# Mutations in a nanobody designed against an Aquimarina DUF1801 domain-containing protein

Target, the DUF1801 domain-containing protein from Aquimarina: MNPVETYIFEQSENKQQILTFFHDLFVNQYGLTANIKWKIPTYYGKTWVTYLNPDKKKDGIHVCFVRGNELSEKHSILKAEGRKMVKSMYVDSLDKIPYEQFIDCIKEAITLDKTVKYKAPNSKK

Starting nanobody (the binder), numbered sequentially along the chain: QVQLQESGGGLVQPGGSLRLSCAASGFTDSIFLARWYRQAPGEEREFVAFIIIRSGTTNYADSVKGRFTISRDNGKNTLYLQMNSLKPEDTAVYFCVANARRYRPSWGQGTQVTVSS

This is the structural model for those sequences.
Amino acid sequence: MNPVETYIFEQSENKQQILTFFHDLFVNQYGLTANIKWKIPTYYGKTWVTYLNPDKKKDGIHVCFVRGNELSEKHSILKAEGRKMVKSMYVDSLDKIPYEQFIDCIKEAITLDKTVKYKAPNSKK
Amino acid sequence: QVQLQESGGGLVQPGGSLRLSCAASGFTDSIFLARWYRQAPGEEREFVAFIIIRSGTTNYADSVKGRFTISRDNGKNTLYLQMNSLKPEDTAVYFCVANARRYRPSWGQGTQVTVSS
């Protein structure tokens, strides 16, 4: 199987369900291309948009937006946690995901990727 | 190991209603996510709706919100899509899709919905 399928299969059952949901959302609903980079699932449009980072201690997943600092500040579900660019939402259950707010985030992130050029001189990543 | 069979498609006038069914068989106890997609000729597949099996949480594409309802039968392995106020742009083959424990989803064969005068 492809590397992302293998990665998901090796996780705990709870993490598998969360990873599978977001993977299907990013790839099948929003047409992003999936890869494994830095030992985690990464998702691309024209550039790197989002990634899924399993927590080392907890049975949950950090859903991360690479250009989080360029997204609207009204997305209260996303936390910077001291990072300059990335913002993320922690998920430990499919039942707790604020889907409407998350869909707003991913739509904006994809629009950002398509319409606003990433400025390489300002990149910290 | 999960097999899906759609039914309930057909020809309907604008403003009409249809209810699609998707019967699941095989290892259905592990299904945790179910969805409807649609595809019109010459177009890419389009997300319609999903339901999280355990919580009943639903979500819809903007184009169908308020008109379509995804649901499932308790104790039966059947997924439904109630489609009201149908428009010509809803014409498509509709697919049910299920995820069970594994990354790869199971897809049905599709059922045709045609909305025409």
């Amino acid at each position: 199987m492809n590397p992302v399928e293998t990665y998901i299969f090796e996780q705990s059952e709870n993490k598998q369900q969360i990873l599978t949901f977001f993977h299907d959302l990013f790839v099948n609903q929003y047409g992003l291309t999936a890869n494994i980079k830095w030992k985690i699932p990464t998702y691309y449009g024209k550039t790197w948009v989002t990634y899924l980072n399993p927590d080392k201690k907890k049975d949950g997943i950090h859903v991360c937006f690479v250009r989080g600092n360029e997204l609207s500040e009204k997305h209260s579900i996303l936390k910077a946690e001291g990072r300059k660019m990335v913002k993320s939402m922690y998920v430990d259950s499919l039942d707790k995901i604020p889907y409407e707010q998350f869909i707003d985030c991913i739509k904006e992130a994809i629009t950002l990727d398509k319409t606003v050029k990433y400025k390489a001189p300002n990149s910290k990543k | 190991q999960v097999q899906l069979q759609e039914s309930g498609g057909g020809l309907v006038q604008p403003g009409g209603s249809l209810r699609l069914s998707c019967a699941a068989s095989g290892f259905t106890d592990s299904i945790f996510l179910a969805r409807w997609y649609r595809q019109a000729p010459g177009e890419e597949r389009e997300f319609v709706a999903f339901i999280i099996i355990r919580s009943g949480t639903t979500n819809y594409a903007d184009s169908v919100k308020g008109r379509f309802t995804i649901s499932r039968d308790n104790g039966k392995n059947t997924l439904y899509l109630q489609m009201n106020s149908l428009k010509p742009e809803d014409t498509a083959v509709y697919f049910c899709v299920a995820n069970a424990r594994r990354y790869r989803p199971s897809w049905g064969q599709g059922t045709q919905v045609t909305v025409s005068s």

All structures and effects described here are computational, with each outcome resting on a predicted interface and not on an experiment.

(1) Tyr103→Arg, in CDR3 of the binder, is predicted to be neutral. The tyrosine packs against Glu5 and Ile8 of the target, whereas the arginine only grazes the target's Phe9 and Gln16. Giving up the ring's contacts costs nothing evident, which suggests that they contribute little. The starting sequence remains the best design so far.

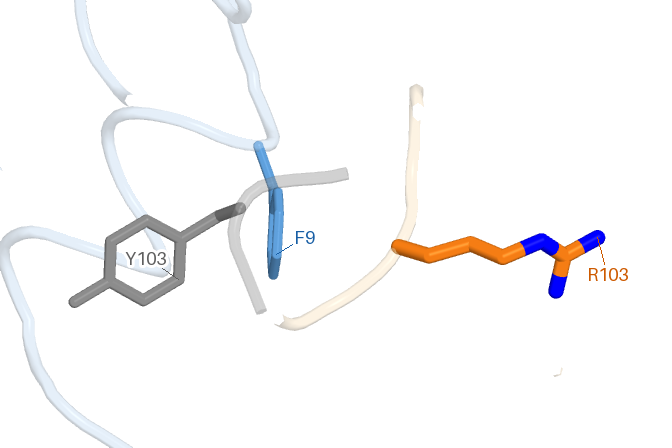
Tyr103→Arg near the target's Phe9, with the earlier binder laid onto the new pose, the old side chain in gray, the new one in orange and target residues in blue. Only one of the repeated predictions is pictured each time, with dashes for its possible hydrogen bonds; the text goes by what most predictions agree on, which may be fewer bonds.

(2) The combination of Ser55→Trp, Arg102→Asn and Tyr103→Gly is predicted to impair binding severely. In the starting design, Ser55 of CDR2 rests against the target's Asp95, while in CDR3 Arg102 lies on the target's Phe9 and Tyr103 on its Glu5 and Ile8. The mutant cannot be placed reliably on the target, so its contacts are unknown. A bulky indole may crowd the site at Asp95, and the smaller CDR3 residues offer less packing surface, but these effects cannot be separated. The mutant is discarded.

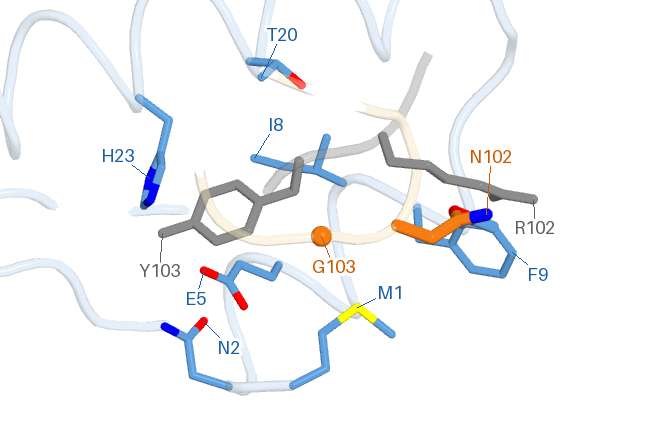
Arg102→Asn and Tyr103→Gly, shown with target residues including Glu5, Ile8 and Phe9.

(3) With Arg35→Gly, Tyr103→Glu and Arg104→Lys, the modelled interface deteriorates sharply. No dependable pose emerges. Glycine cannot keep the salt bridge between Arg35 of CDR1 and the target's Asp24, and Glu103 puts a negative charge where the tyrosine meets the target's acidic Glu5. Lys104 is a milder substitute for an arginine that lies against the target's Met1. The lost bridge and possible repulsion are both plausible causes, and none of the mutations is kept.

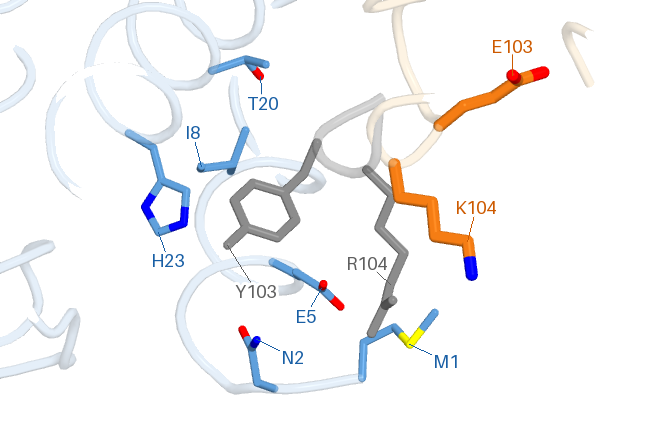
Tyr103→Glu and Arg104→Lys, laid onto the earlier design's pose, with target residues including Met1, Glu5 and Ile8.

(4) Ser55→Asp alone is predicted to be strongly deleterious. The small, neutral serine sits against the target's Asp95, and the mutant has no well-defined binding position. Repulsion between neighbouring carboxylates is the likely explanation, although it cannot be checked without a trustworthy pose. The binder keeps Ser55.

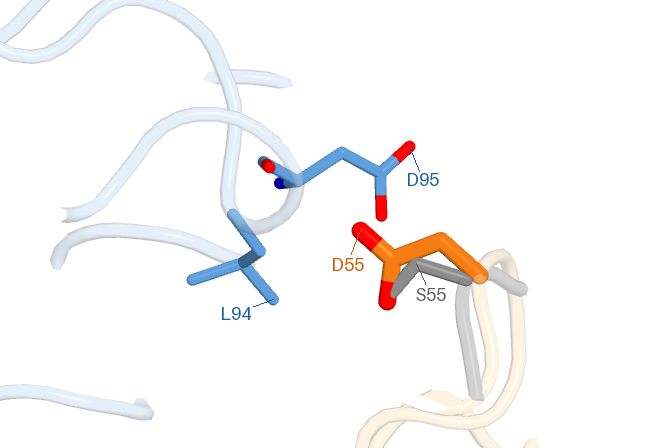
Ser55→Asp, laid onto the earlier design's pose, beside the target's Leu94 and Asp95.

(5) Together, Phe50→Tyr, Ile52→Leu, Arg101→Leu and Pro105→Ala are predicted to improve binding. In CDR2, Tyr50 keeps the contact with the target's Phe21 and also reaches its Tyr99, forming an aromatic cluster. Leu52 stays on the target's Leu94 and meets Asp95, giving up the isoleucine's contacts with Phe21 and Tyr99. In CDR3, Arg101 only brushes the target's Glu13 and Gln16, but Leu101 packs against both and against Gln17, probably using the nonpolar stems of these polar side chains. Position 105 makes no lasting contact with either residue in place.

Elsewhere, the binder's Phe47 and Asn59 settle against the target's Tyr99, while its Thr57 leaves that ring and hydrogen-bonds to the target's Asp95. The binder's Ser55 loses its packing on Asp95, and its Asp62 loses a salt bridge to the target's Lys107. The gain belongs to the set as a whole, and this mutant becomes the best design so far.

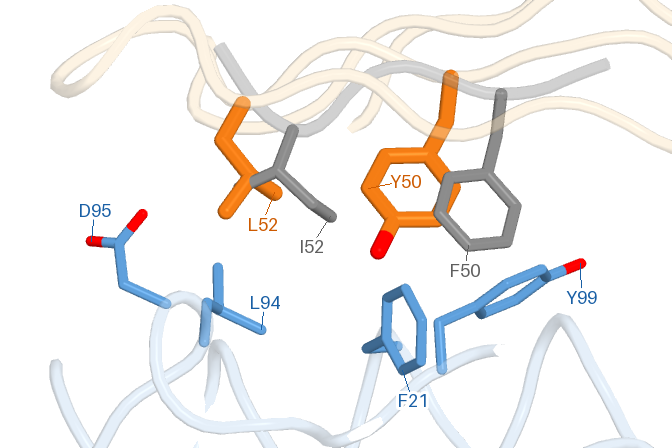
Ile52→Leu and Phe50→Tyr with the target's Phe21, Leu94, Asp95 and Tyr99.

(6) The modelled interface improves with Thr57→Pro, Tyr103→Gln and Arg104→Pro. Pro57 gives up the threonine's hydrogen bond to the target's Asp95 and keeps only a faint contact. Gln103, like the tyrosine in the preceding design, just skims the target's Phe9. Arg104 had formed a salt bridge with the target's Glu5, and Pro104 instead packs on Phe9, a pairing that suits proline's nonpolar ring. The loss of two polar interactions makes the gain hard to explain from contacts alone, though the prolines may stiffen their loops in a useful shape. All three mutations are carried forward.

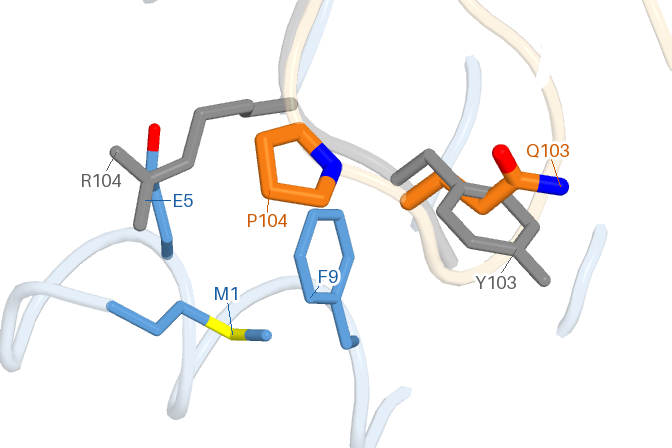
Arg104→Pro and Tyr103→Gln with the target's Met1, Glu5 and Phe9.

(7) Tyr50→Phe, Arg102→Gly and Gln103→Arg are jointly predicted to be highly deleterious. The contacts scarcely change: Phe50 still lies on the target's Phe21 and Tyr99, Gly102 keeps the backbone hydrogen bond to its Gln16, and Arg103 remains at the fringe of its Phe9. They therefore do not account for the decline. Glycine may loosen CDR3, but that is conjecture, and the best design so far is unchanged.

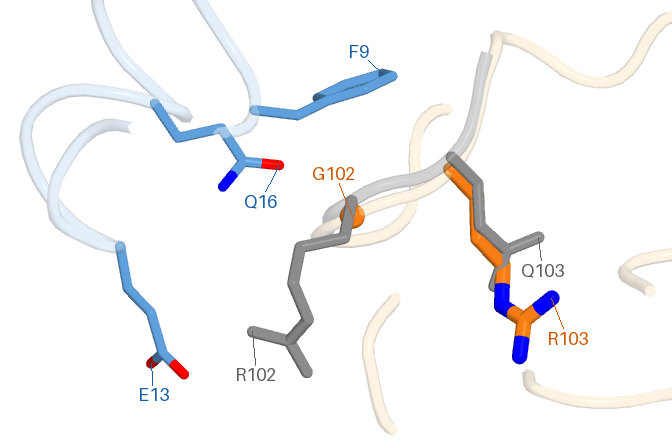
Arg102→Gly and Gln103→Arg with the target's Phe9, Glu13 and Gln16.

(8) The single CDR1 mutation Leu33→Tyr is predicted to be beneficial. Leucine contacts only the target's Phe21. Tyrosine preserves that contact and extends to the target's Asp24, packing against it and forming a hydrogen bond. A ring tipped with a hydroxyl appears well suited to a helix face where an aromatic residue adjoins a carboxylate. The binder's framework Tyr37 also gains contact with the target's Gln29, while its Leu101 loses contact with the target's Gln16. This mutant is now the best design so far.

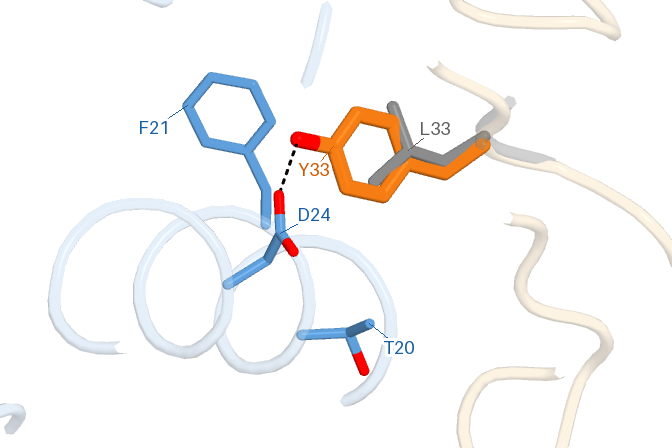
Leu33→Tyr with the target's Thr20, Phe21 and Asp24.

(9) Introducing Leu52→Asp, Asn99→Ser and Leu101→Tyr is predicted to weaken binding greatly. Asp52 still touches the target's Leu94, but sets a charge against a hydrophobic side chain next to the acidic Asp95. The shorter Ser99 hardly reaches the target's Thr20, and Tyr101 keeps the target's Glu13 but loses Gln17. The binder also loses a hydrogen bond from Ser55 to the target's Asp95 and the packing of Pro104 on the target's Phe9. A gain between the binder's Phe47 and the target's Tyr99 evidently does not compensate, and the mutant is set aside.

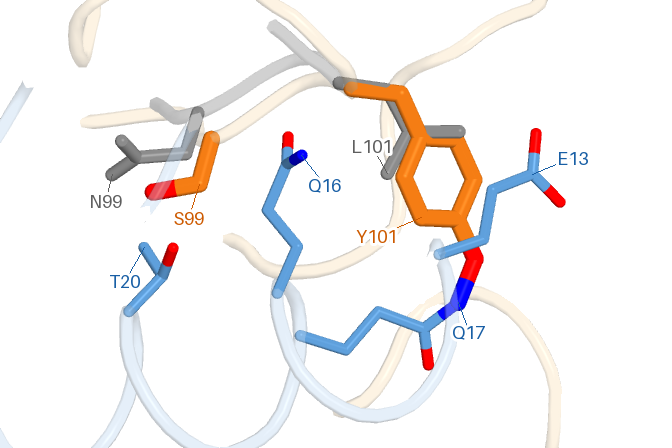
Leu101→Tyr and Asn99→Ser with the target's Glu13, Gln16, Gln17 and Thr20.

(10) When Tyr33→Leu, Tyr50→Phe and Pro104→Arg restore three starting residues, the modelled interface deteriorates markedly. Leu33 keeps the target's Phe21 but loses the packing and hydrogen bond at Asp24, undoing the gain of mutant 8. Phe50 has the same partners as the tyrosine. Arg104 adds the target's Met1 to the Glu5 and Phe9 that proline contacts, and the binder's Leu101 regains the target's Gln16. These extra contacts seem not to make up for what is lost, and the reversions are dropped.

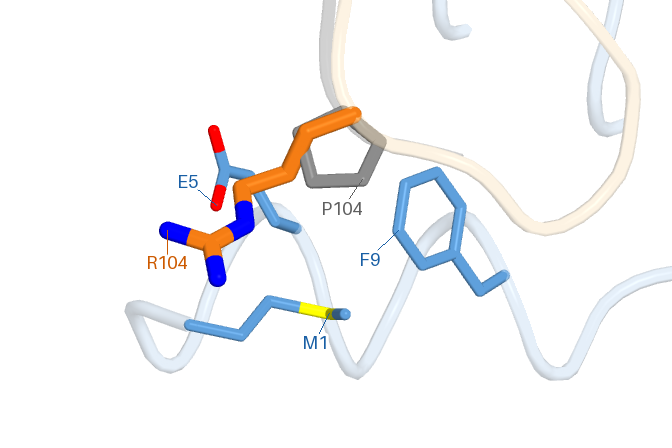
Pro104→Arg with the target's Met1, Glu5 and Phe9.

(11) Phe32→Val, in CDR1, is predicted on its own to impair binding severely. The phenylalanine lies across Gln17 and Thr20, which are one turn apart on a target helix. With valine, the binder's placement becomes uncertain. The short, branched side chain probably cannot cover the same surface, suggesting that the ring anchors the interface. Phe32 is retained.

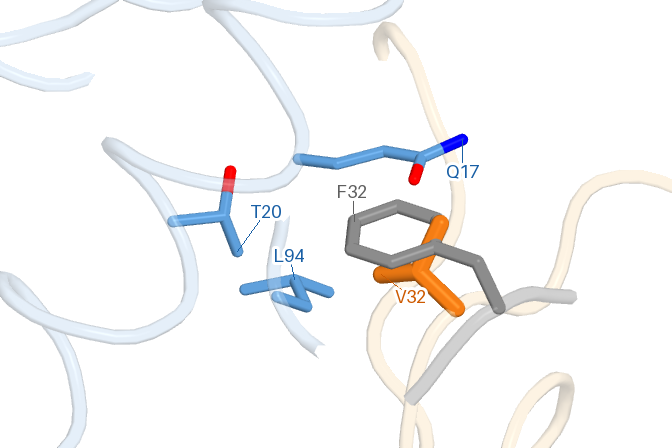
Phe32→Val with the target's Gln17, Thr20 and Leu94.

(12) A large loss of binding is predicted for Tyr33→Leu, Leu52→Ile, Leu101→Arg and Gln103→Arg in combination. Leu33 again forfeits the target's Asp24, and the binder's Tyr37 loses the target's Gln29. Ile52 stays on the target's Leu94, and Arg103 remains marginal at its Phe9. Arg101 forms a salt bridge with the target's Glu13 but no longer packs on Gln17, while the binder's Pro104 picks up the target's Met1. The new bridge, probably exposed to solvent, does not offset the other changes. The mutant is not adopted.

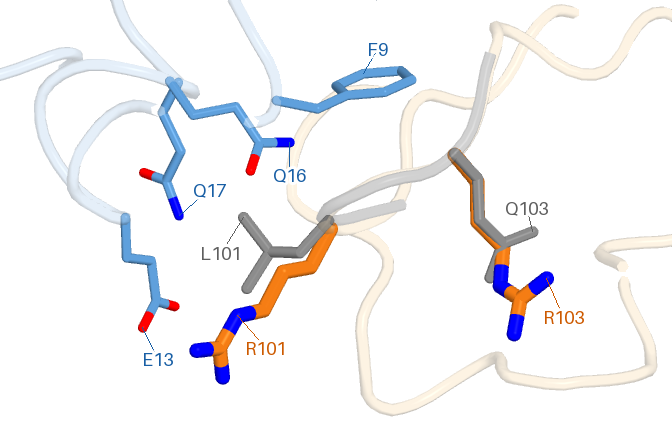
Leu101→Arg and Gln103→Arg with the target's Phe9, Glu13, Gln16 and Gln17.

(13) The mutant carrying Tyr50→Asp, Pro57→Ala, Asn99→Tyr and Leu101→Phe is predicted to bind far more weakly. Asp50 hydrogen-bonds to the target's Tyr99 but loses its Phe21, breaking up the aromatic cluster. Ala57 grazes the target's Tyr99 instead of Asp95, and Phe101 keeps the leucine's contacts with the target's Glu13 and Gln17. The binder's new Tyr99 stays on the target's Thr20 and adds packing and a hydrogen bond at Asp24. Losing the ring at position 50 may outweigh the added hydrogen bonds, though it is not tested separately. None of the four is kept.

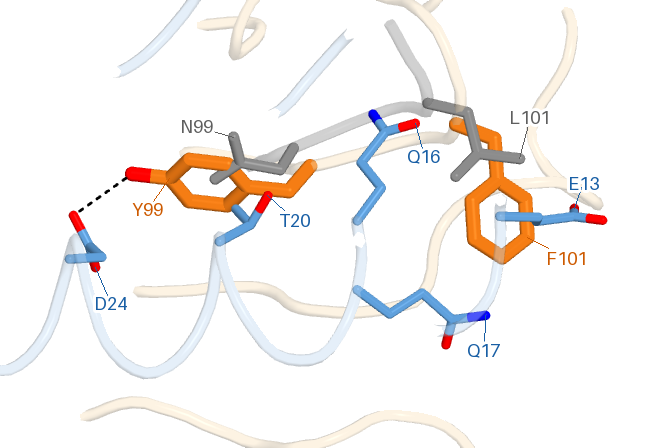
Leu101→Phe and Asn99→Tyr with the target's Glu13, Gln16, Gln17, Thr20 and Asp24.

(14) Tyr50→Phe by itself is predicted to impair binding. Both rings pack on the target's Phe21 and Tyr99. Farther away, the binder's Arg102 gains a hydrogen bond to the backbone of the target's Gln11, and its Tyr37 loses the target's Gln29. The hydroxyl thus seems to matter, although the local contacts do not reveal why, and its removal may contribute to the declines of mutants 7 and 10. Tyr50 stays.

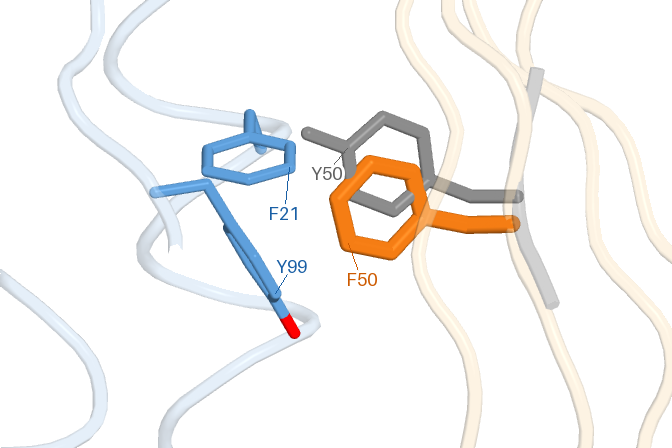
Tyr50→Phe with the target's Phe21 and Tyr99.

(15) Tyr33→Ala, Arg35→Thr, Ser55→Thr and Pro104→Val are together predicted to be strongly deleterious. Neither Ala33 nor Thr35 holds a stable contact, so their packing, hydrogen bond and salt bridge at the target's Asp24 vanish, along with a contact to its Phe21. Thr55 touches the target's Asp95 without the serine's hydrogen bond, and Val104 only skirts its Glu5 and Phe9. The binder's Tyr37 and Asp62 lose the target's Asn28 and Lys107, respectively, while Phe47 and Leu101 gain the target's Tyr99 and Gln16. Stripping the Asp24 site is a likely contributor, and the mutant is rejected.

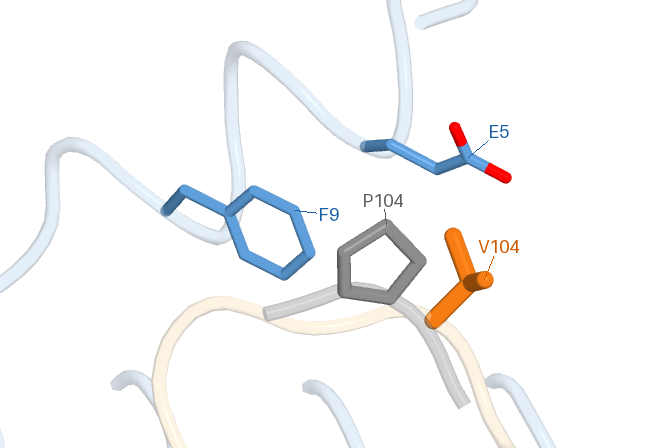
Pro104→Val with the target's Glu5 and Phe9.

(16) The modelled interface deteriorates drastically with Arg35→Ile, Pro57→Gln, Asn59→Leu and Leu101→Ala. No credible pose is found. Isoleucine cannot form a salt bridge with the target's Asp24, and alanine is probably too short to span its Glu13 and Gln17. The CDR2 mutations replace a proline at the edge of the target's Asp95 and an asparagine that packs on its Tyr99. Every mutant lacking Arg35 fares badly, but each carries other changes too. The best design so far stands.

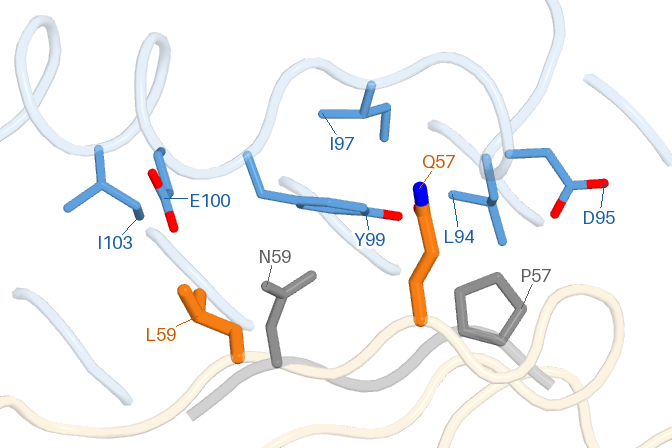
Pro57→Gln and Asn59→Leu, shown with target residues including Leu94, Asp95, Tyr99 and Glu100.

(17) Phe32→Met, Tyr50→Phe and Arg102→Trp are predicted to impair binding heavily as a group. The mutant's position on the target is unresolved. Flexible methionine replaces the ring lying on the target's Gln17 and Thr20, and bulky tryptophan occupies a position whose backbone hydrogen-bonds to its Gln16. Tyr50→Phe is unfavorable alone, and the result also fits the need for a ring at position 32 suggested by mutant 11. The mutations are not carried forward.

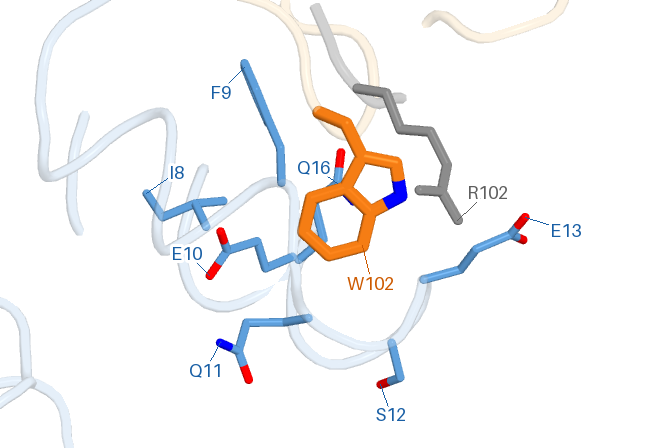
Arg102→Trp, laid onto the earlier design's pose, with target residues including Phe9, Gln11, Glu13 and Gln16.

The best design overall is mutant 8, which has a confidently modelled interface and is predicted to bind far better than the starting nanobody. It carries Leu33→Tyr, Phe50→Tyr, Ile52→Leu, Thr57→Pro, Arg101→Leu, Tyr103→Gln, Arg104→Pro and Pro105→Ala.

Final nanobody: QVQLQESGGGLVQPGGSLRLSCAASGFTDSIFYARWYRQAPGEEREFVAYILIRSGPTNYADSVKGRFTISRDNGKNTLYLQMNSLKPEDTAVYFCVANALRQPASWGQGTQVTVSS

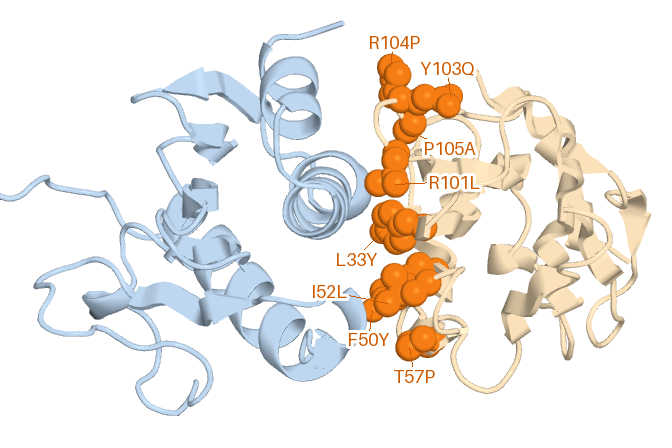
The whole final complex, with the target in pale blue, the binder in pale orange and side chains that differ from the start as orange spheres.

The predictions favor a binder that covers the target's helix from Gln17 to Asp24 with aromatic rings and engages Asp24 through polar groups. Single mutations give the clearest support for binder Phe32 on the target's Gln17 and Thr20, Tyr33 on its Phe21 and Asp24, and Tyr50 against its Phe21 and Tyr99. They also favor serine over aspartate at binder position 55, beside the target's Asp95. In the final model, the binder's Arg35 forms a salt bridge with Asp24, and its Tyr37 adds a hydrogen bond. Framework residues extend the interface, with Tyr37, Phe47 and Trp107 around the target's Asn28 and Gln29, and Asp62 and Lys65 paired with its Lys107 and Glu100.

Evidence from combined mutations is less direct, but favors nonpolar packing by binder Leu52 on the target's Leu94, Leu101 on its Glu13 and Gln17, and Pro104 on its Glu5 and Phe9. Binder position 103 is peripheral and appears to need no ring. The predictions argue against acidic residues near the target's Asp95, against removing the binder's rings at positions 32, 33 and 50, and, more tentatively, against replacing Arg35 or Arg102. A new salt bridge or hydrogen bond is not, in these models, enough to rescue a design that gives up such packing.